Interviewer: The target is a bacterial clan AA aspartic protease: MMMGSVNSRREAIIQFVVLGENHQRQAIKAVIDTGYTGFLTLPSAIITKLGLTWYMQEEGILGDGSLCMFNVFEATVIWDGQIKSIEINESETDPLVGMGLLDGYELNIQGFAGGLVTIKPLS

The starting binder is a nanobody, numbered sequentially along its chain: EVQLVESGGGLVQPGRSLTLSCAASGFISSDTLVGWYRQAPGKQRELVAAITSISIGYADSVKGRFTISRDNAKNSIYLQMNSLRPEDTALYYCAAFSLVIDGEDYWGQGTQVTVSS

A model of the two together, with the target as the first chain:
């Protein structure tokens, strides 16, 4: 089970470690975004710091409906007791955790500043 | 400045247990990822278990069988290995990687674990 909190901007925040190449590593605070179907977005500066390997480009649709090409990288995360390899989408927003990382989990959010966020495995 | 020394490796039969120890000769801050890596002959070194101030994680191949722990009073890191399998045979390394910018990386010299009937 993972735990986080709702911040003063009403964002549900979770923190975890991302591992890159050459033993690079960083603790990441991310906003949970159930509308994002991928795993994790990271800005270019963090991708560069971690030395992440470019994997491909893929097409995505922005919130306004427009089409966009996204660079995809690969990284390892420590997620709920598991060291797992995931795809990273490059985006200049704050880091987002999407449904890809939430697959198989129950997300609970107490919807007020300082409210508890829990991510509990379903099985 | 920090030295990591592993111990507790050996030859064991499948299904048995071992405890690896990693003694640190200096301060390991809470802003450090401490992990156990392993390298089997002809294979790449892989992260098996890691512990930080915010998380603990295991590779799929060992989850449920291995447990990483840290004893700050003894300045030591442990890997409890249960239900050992022949594919767990490897040289096991302790590592301490600072999570702060430009922090130091420390490796142990390794301890051999051999699982054979």
């Amino acid at each position: 089970m993972m735990m986080g909190s709702v911040n003063s901007r009403r964002e549900a925040i979770i923190q975890f470690v991302v591992l890159g190449e050459n033993h690079q590593r960083q603790a990441i605070k991310a906003v949970i975004d159930t509308g994002y179907t991928g795993f994790l977005t990271l800005p270019s500066a963090i991708i560069t710091k971690l030395g992440l390997t470019w994997y491909m480009q893929e097409e995505g649709i922005l919130g306004d409906g427009s089409l966009c090409m996204f660079n995809v990288f690969e990284a390892t995360v420590i997620w709920d007791g598991q060291i797992k390899s995931i795809e990273i989408n490059e985006s200049e927003t704050d880091p987002l955790v999407g449904m890809g990382l939430l697959d198989g989990y129950e997300l609970n959010i107490q919807g007020f500043a300082g409210g508890l966020v829990t991510i509990k495995p379903l099985s | 400045e920090v030295q990591l020394v592993e111990s507790g490796g050996g030859l064991v039969q499948p299904g048995r247990s071992l405890t690896l120890s990693c003694a640190a000769s200096g301060f390991i801050s809470s802003d450090t990822l401490v992990g156990w890596y392993r390298q089997a002959p002809g294979k790449q070194r892989e992260l098996v278990a890691a512990i930080t101030s915010i998380s603990i994680g295991y590779a799929d191949s060992v989850k449920g069988r291995f447990t990483i722990s840290r004893d700050n009073a003894k300045n030591s890191i442990y890997l409890q290995m249960n239900s050992l399998r022949p594919e767990d045979t490897a040289l096991y390394y302790c590592a301490a990687f600072s999570l702060v910018i430009d922090g130091e990386d420390y490796w142990g010299q390794g301890t051999q674990v051999t699982v054979s009937s």

Designer: Every structure and outcome here is a computed prediction, with no experimental measurement behind it.

Interviewer: The first trial is p.Ser98Gly, in the binder's CDR3, where serine makes a backbone hydrogen bond with target Arg25. Is binding lost with this edit?

Designer: Yes, predicted binding declines sharply, and the variant has no reliable placement on the target. Glycine can still make backbone bonds, so the likely cost is a floppier loop. The starting sequence remains the working design.

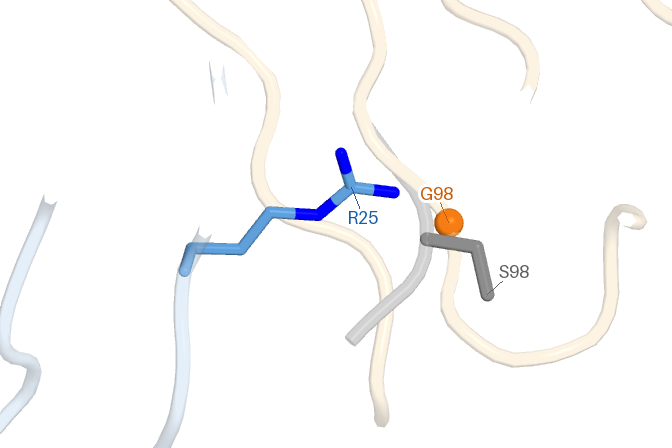
The p.Ser98Gly variant is overlaid on the earlier pose, with the old residue gray, the new one orange and target Arg25 blue. Throughout, dashed lines are the polar contacts of just the one model drawn; a bond that most other predictions lack is treated as absent in the text.

Interviewer: Next come p.Gly57Arg, p.Ser98Asp and p.Asp105Thr together. Gly57, in CDR2, grazes target Ile78, Gly81, Gln82 and Ile83. In CDR3, Ser98 bonds to target Arg25 and Asp105 forms a salt bridge with it. How does binding shift, if at all?

Designer: It shifts far downward in the prediction, and no convincing complex emerges. Arginine may crowd the interface, and threonine cannot keep the salt bridge, but the effects can't be separated.

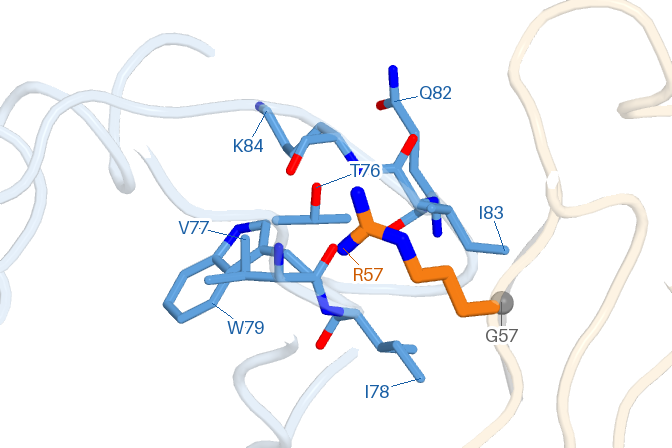
The p.Gly57Arg edit is overlaid on the earlier pose near target Ile78, Trp79, Gln82 and Ile83.

Interviewer: Can I order p.Ala59Trp, p.Ser98Asp and p.Asp105Gln without worrying about losing binding? Ala59, in CDR2, brushes target Ile83, while the other two hold target Arg25.

Designer: No, binding is expected to drop steeply, with the binder's position left uncertain. Tryptophan's bulk or moving the negative charge from 105 to 98 could be responsible.

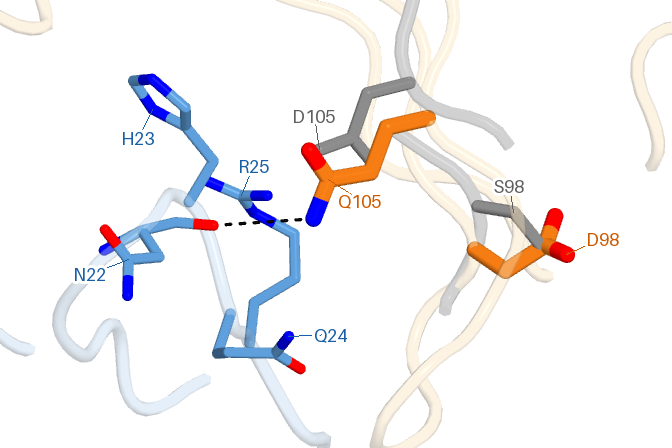
The p.Asp105Gln and p.Ser98Asp edits appear with target Asn22, His23, Gln24 and Arg25.

Interviewer: Would the binder be predicted to bind better or worse after p.Ser98Ile, p.Glu104Asp and p.Asp105Glu? All three CDR3 residues meet target Arg25, Glu104 only faintly.

Designer: Worse, according to the prediction. Ile98 keeps the backbone bond to Arg25 and Asp104 adds one. Binder Ile101 now rests against target Gln26 and Leu50, and binder Asp102 gains a backbone bond to target Gln24. But Glu105 trades the salt bridge for a hydrogen bond to target His23, which may outweigh those gains.

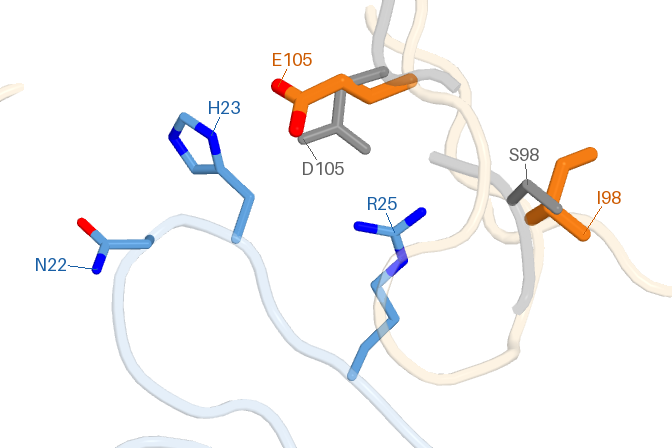
The p.Asp105Glu and p.Ser98Ile edits appear with target Asn22, His23 and Arg25.

Interviewer: Is binding preserved, improved or reduced following p.Asp105Tyr alone, which replaces the aspartate paired with target Arg25?

Designer: Greatly reduced, as modelled, with no dependable binding arrangement. Tyrosine can stack against arginine, but here a large neutral ring seems a poor substitute for a compact negative charge.

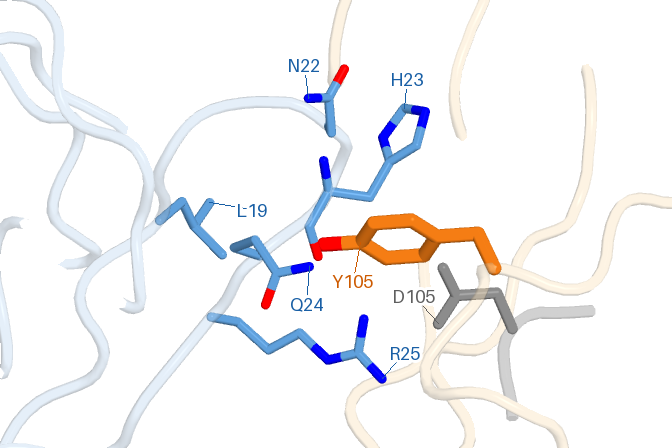
The p.Asp105Tyr variant is overlaid on the earlier pose near target Leu19, His23 and Arg25.

Interviewer: Take p.Leu33Trp, p.Ile56Tyr and p.Glu104Asp. Leu33, in CDR1, lightly contacts target Val17, Leu19 and Ile78. Ile56, in CDR2, bonds backbone to backbone with target Gly81, and Glu104 skims target Arg25. Is binding lost?

Designer: Yes, predicted binding declines heavily, and the complex is too uncertain to read contacts from. Two new aromatic rings may be more than this surface accommodates, though no edit is isolated.

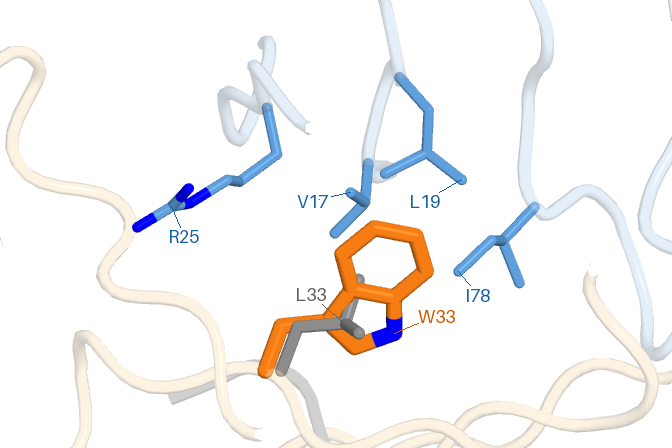
The p.Leu33Trp edit is overlaid on the earlier pose near target Val17, Leu19, Arg25 and Ile78.

Interviewer: Could you tell me how binding shifts with p.Asp105Gln by itself, again at the salt bridge to target Arg25?

Designer: Computed binding shifts a long way down, without a credible placement. Glutamine is polar and smaller than tyrosine, yet it fares poorly too, which points to the missing charge.

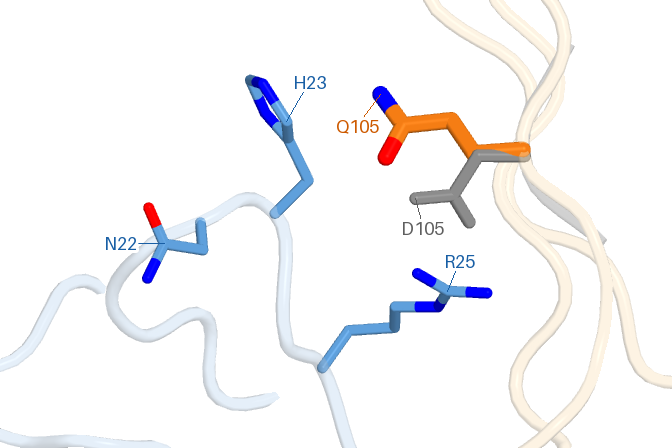
The p.Asp105Gln variant is overlaid on the earlier pose near target Asn22, His23 and Arg25.

Interviewer: Phe97, in CDR3, lies against target His23 and Arg25. Can I order p.Phe97Leu without worrying about losing binding?

Designer: Yes, binding is predicted to improve. Leu97 still lies against Arg25, while Tyr37 of the binder's framework now meets His23. The smaller side chain may let that histidine settle against the framework. This becomes the working design.

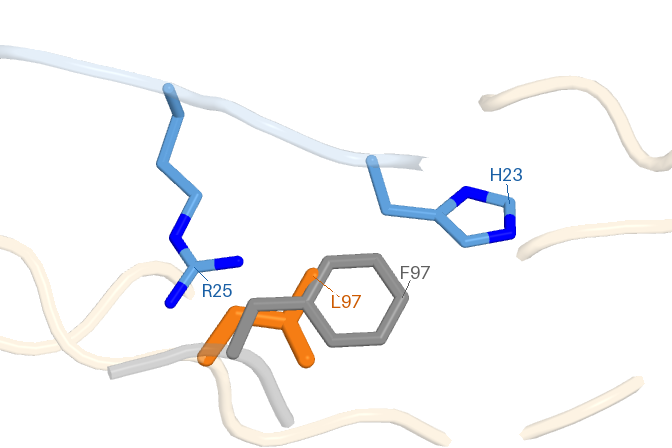
The p.Phe97Leu edit appears with target His23 and Arg25.

Interviewer: On that background, would modelled binding be better or worse after p.Asp105Glu, which lengthens the acid paired with target Arg25?

Designer: Worse, the prediction suggests. The binder adopts a different pose, with Glu105 hydrogen-bonding to target Gln15. Charge alone seems insufficient, and in these surroundings the extra carbon may misalign the salt bridge.

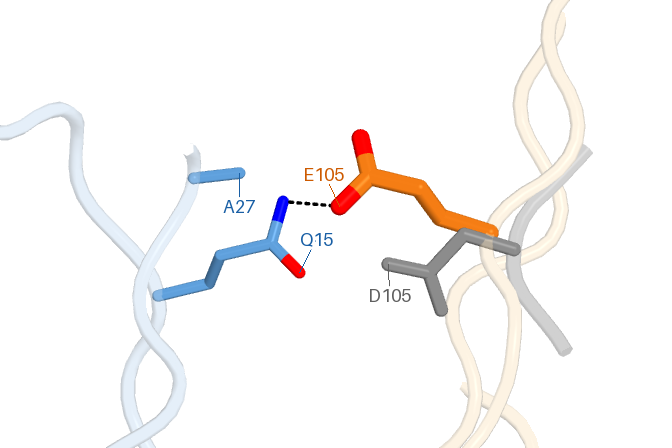
The p.Asp105Glu edit appears near target Gln15 and Ala27, with the earlier binder overlaid on the variant's pose.

Interviewer: Binder Ile56 shares a backbone hydrogen bond with target Gly81. Is binding preserved, improved or reduced following p.Ile56Thr?

Designer: Preserved, as computed. Thr56 makes only glancing contact with target Ile78 and Gly81, and the contacts don't explain why losing the bond costs so little. The working design keeps isoleucine.

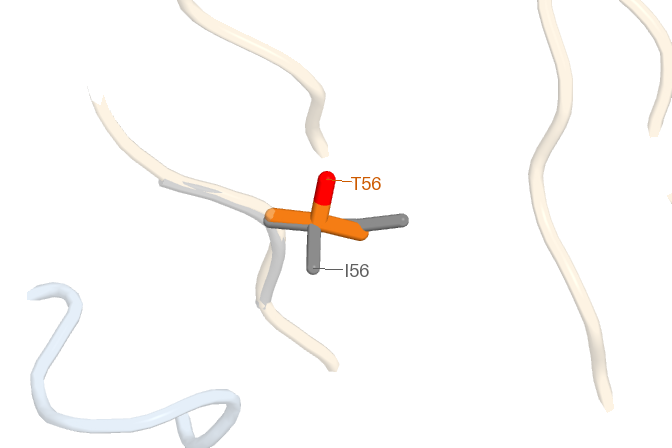
The p.Ile56Thr edit is shown with no target residue near enough to draw.

Interviewer: Binder Leu97 rests against target Arg25. Is binding lost with p.Leu97Tyr?

Designer: Yes, predicted binding declines severely, leaving no trustworthy pose. Leucine does better here than phenylalanine, and tyrosine does worst, so I infer that the space suits a modest hydrophobic group better than a ring, especially one bearing a hydroxyl.

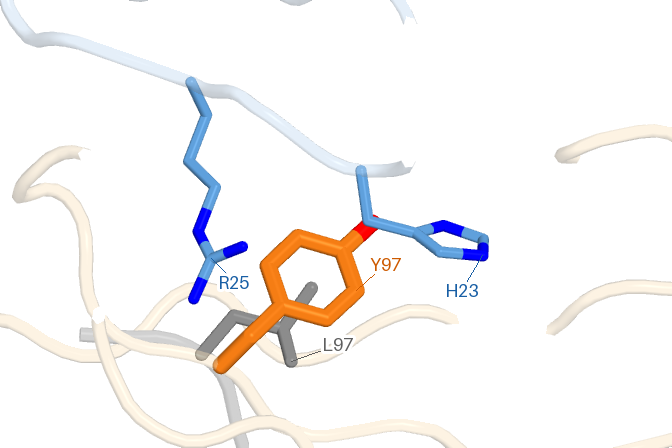
The p.Leu97Tyr edit appears with target His23 and Arg25.

Interviewer: Ser55, in CDR2, just reaches target Val17 and Ile78. How does binding shift, if at all, with p.Ser55Phe?

Designer: It shifts strongly downward in the prediction, and the binder finds no clear seat. Those hydrophobic strand residues might look inviting for phenylalanine, but there is probably too little room.

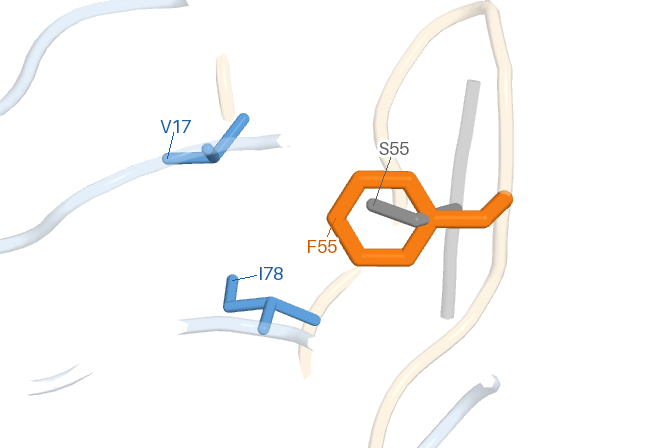
The p.Ser55Phe edit appears with target Val17 and Ile78.

Interviewer: Can I order p.Gly57Gln without risking binding? That is the binder glycine skimming target Ile78 and Gly81 through Ile83.

Designer: No, expect a large drop. The modelled binder sits differently, with Gln57 against target Met3, Leu116 and Thr118. Gly57 lies between binder Ile56 and Tyr58, which both bond to the target's backbone, so a side chain may pry that pairing apart.

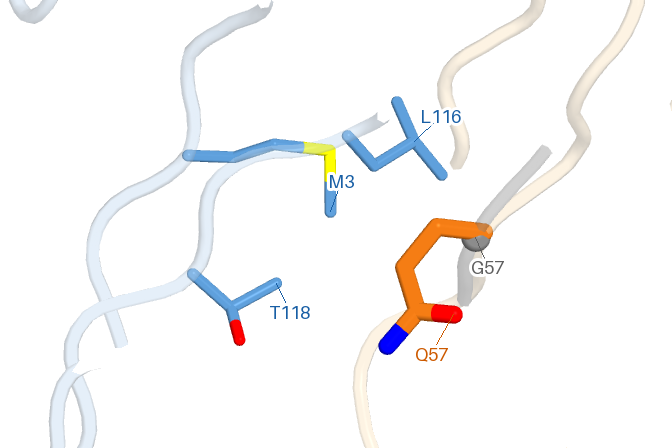
The p.Gly57Gln edit appears near target Met3, Leu116 and Thr118, with the earlier binder overlaid on the variant's pose.

Interviewer: Would expected binding be better or worse after p.Gly57Asp, at the same glycine?

Designer: Worse in the prediction, though less drastically than with glutamine. The pose changes again, putting Asp57 against target Met3. Even this shorter side chain apparently doesn't fit the original arrangement.

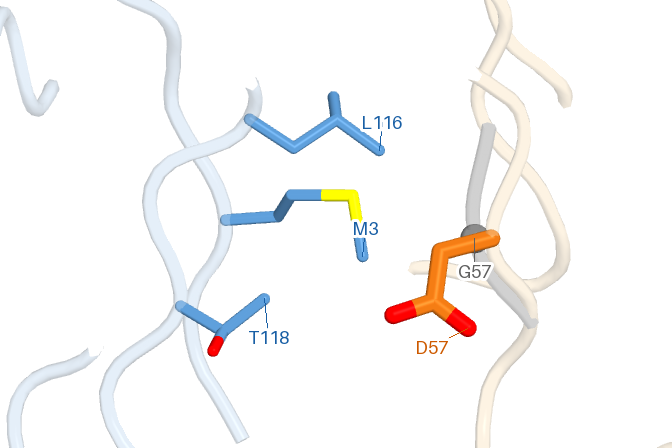
The p.Gly57Asp edit appears near target Met3, Leu116 and Thr118, with the earlier binder overlaid on the variant's pose.

Interviewer: Is binding preserved, improved or reduced following p.Ser55Gly, which removes the side chain beside target Val17 and Ile78?

Designer: Improved, by prediction. Gly55 has no consistent contact with the target, so contacts don't explain the gain. Glycine may ease the CDR2 turn or relieve crowding, which would fit the phenylalanine result. It joins Leu97 in the working design.

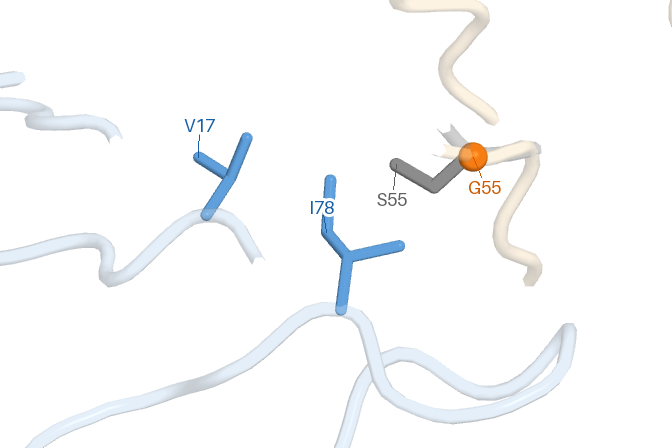
The p.Ser55Gly edit appears with target Val17 and Ile78.

Interviewer: Now take p.Val34Leu, p.Asp102Glu and p.Asp105Glu. Neither Val34 in CDR1 nor Asp102 in CDR3 has a lasting target contact, while Asp105 pairs with target Arg25. Is binding lost?

Designer: No, a gain is predicted, and all three enter the working design. Glu105 keeps the salt bridge, Glu102 brushes Lys49 on a target helix, and Leu34 still lacks a regular contact. Binder Glu104 gains a backbone bond to Arg25, while binder Arg45 loses contact with target His23. Glu105 alone is unfavorable in the earlier trial, so its companions or Gly55 may help position it, but no single edit can take the credit.

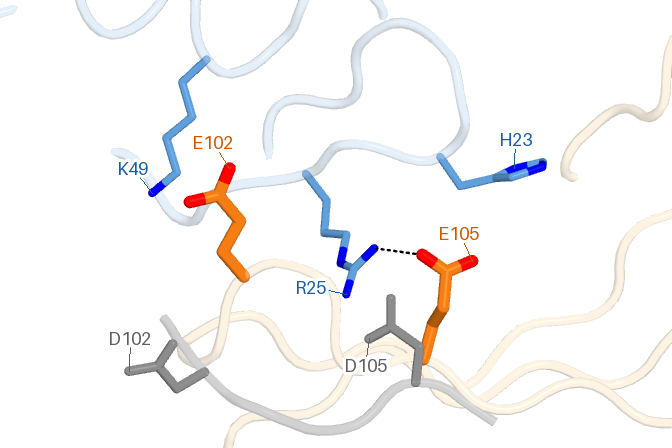
The p.Asp105Glu and p.Asp102Glu edits appear with target His23, Arg25 and Lys49.

Interviewer: How does binding shift with p.Gly57Leu, where the glycine's light contacts include target Ile78 and Ile83?

Designer: Predicted binding shifts far downward, with no well-defined complex. A hydrophobic side chain is disfavored like the polar ones, suggesting that the constraint is space or backbone shape. Gly57 stays.

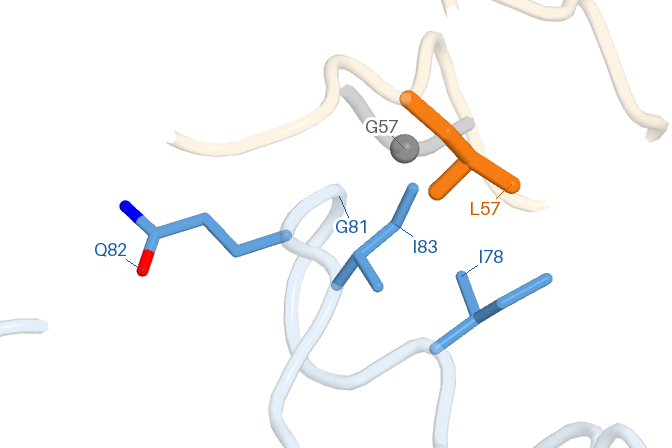
The p.Gly57Leu edit appears with target Ile78, Gly81, Gln82 and Ile83.

Interviewer: Which design is best overall?

Designer: The one carrying p.Val34Leu, p.Ser55Gly, p.Phe97Leu, p.Asp102Glu and p.Asp105Glu. Its interface is modelled with confidence, and it is predicted to bind far better than the start: EVQLVESGGGLVQPGRSLTLSCAASGFISSDTLLGWYRQAPGKQRELVAAITSIGIGYADSVKGRFTISRDNAKNSIYLQMNSLRPEDTALYYCAALSLVIEGEEYWGQGTQVTVSS

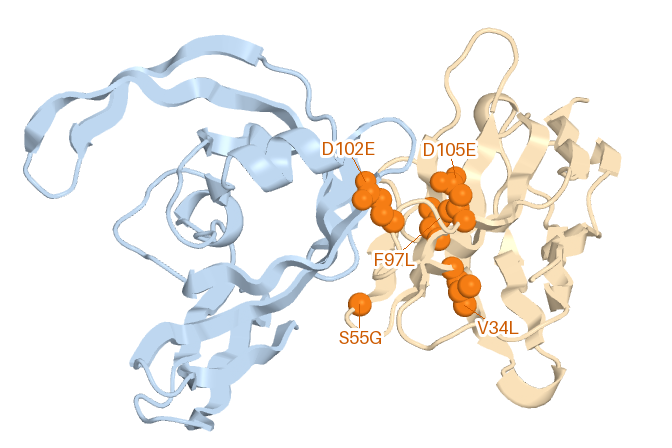
The whole final complex shows the target in pale blue and the binder in pale orange, with side chains that differ from the start as orange spheres.

Interviewer: What does this target want from a binder?

Designer: The predictions favor a grip on two patches. At the first, CDR3 surrounds target Arg25 with Leu97 and Leu99, backbone bonds involving Ser98 and Glu104, and a salt bridge from position 105. That position wants an acid, with glutamate favored only in the final combination. Framework Tyr37 and Trp107 lie against target His23.

At the second, binder Ile56 and Tyr58 pair with the backbone of target Gly81, and Tyr58 also with Ile83. Binder Leu47 covers target Ile83, Asp60 hydrogen-bonds to target Gln82, and Ile54 lies along target Gln15, Phe16 and Val17, although no trial varies those three.

The predictions favor glycine at binder positions 55 and 57 and leucine at 97. They argue against bulk at 55, a side chain at 57, an aromatic ring at 97, glycine at 98 and a neutral residue at 105.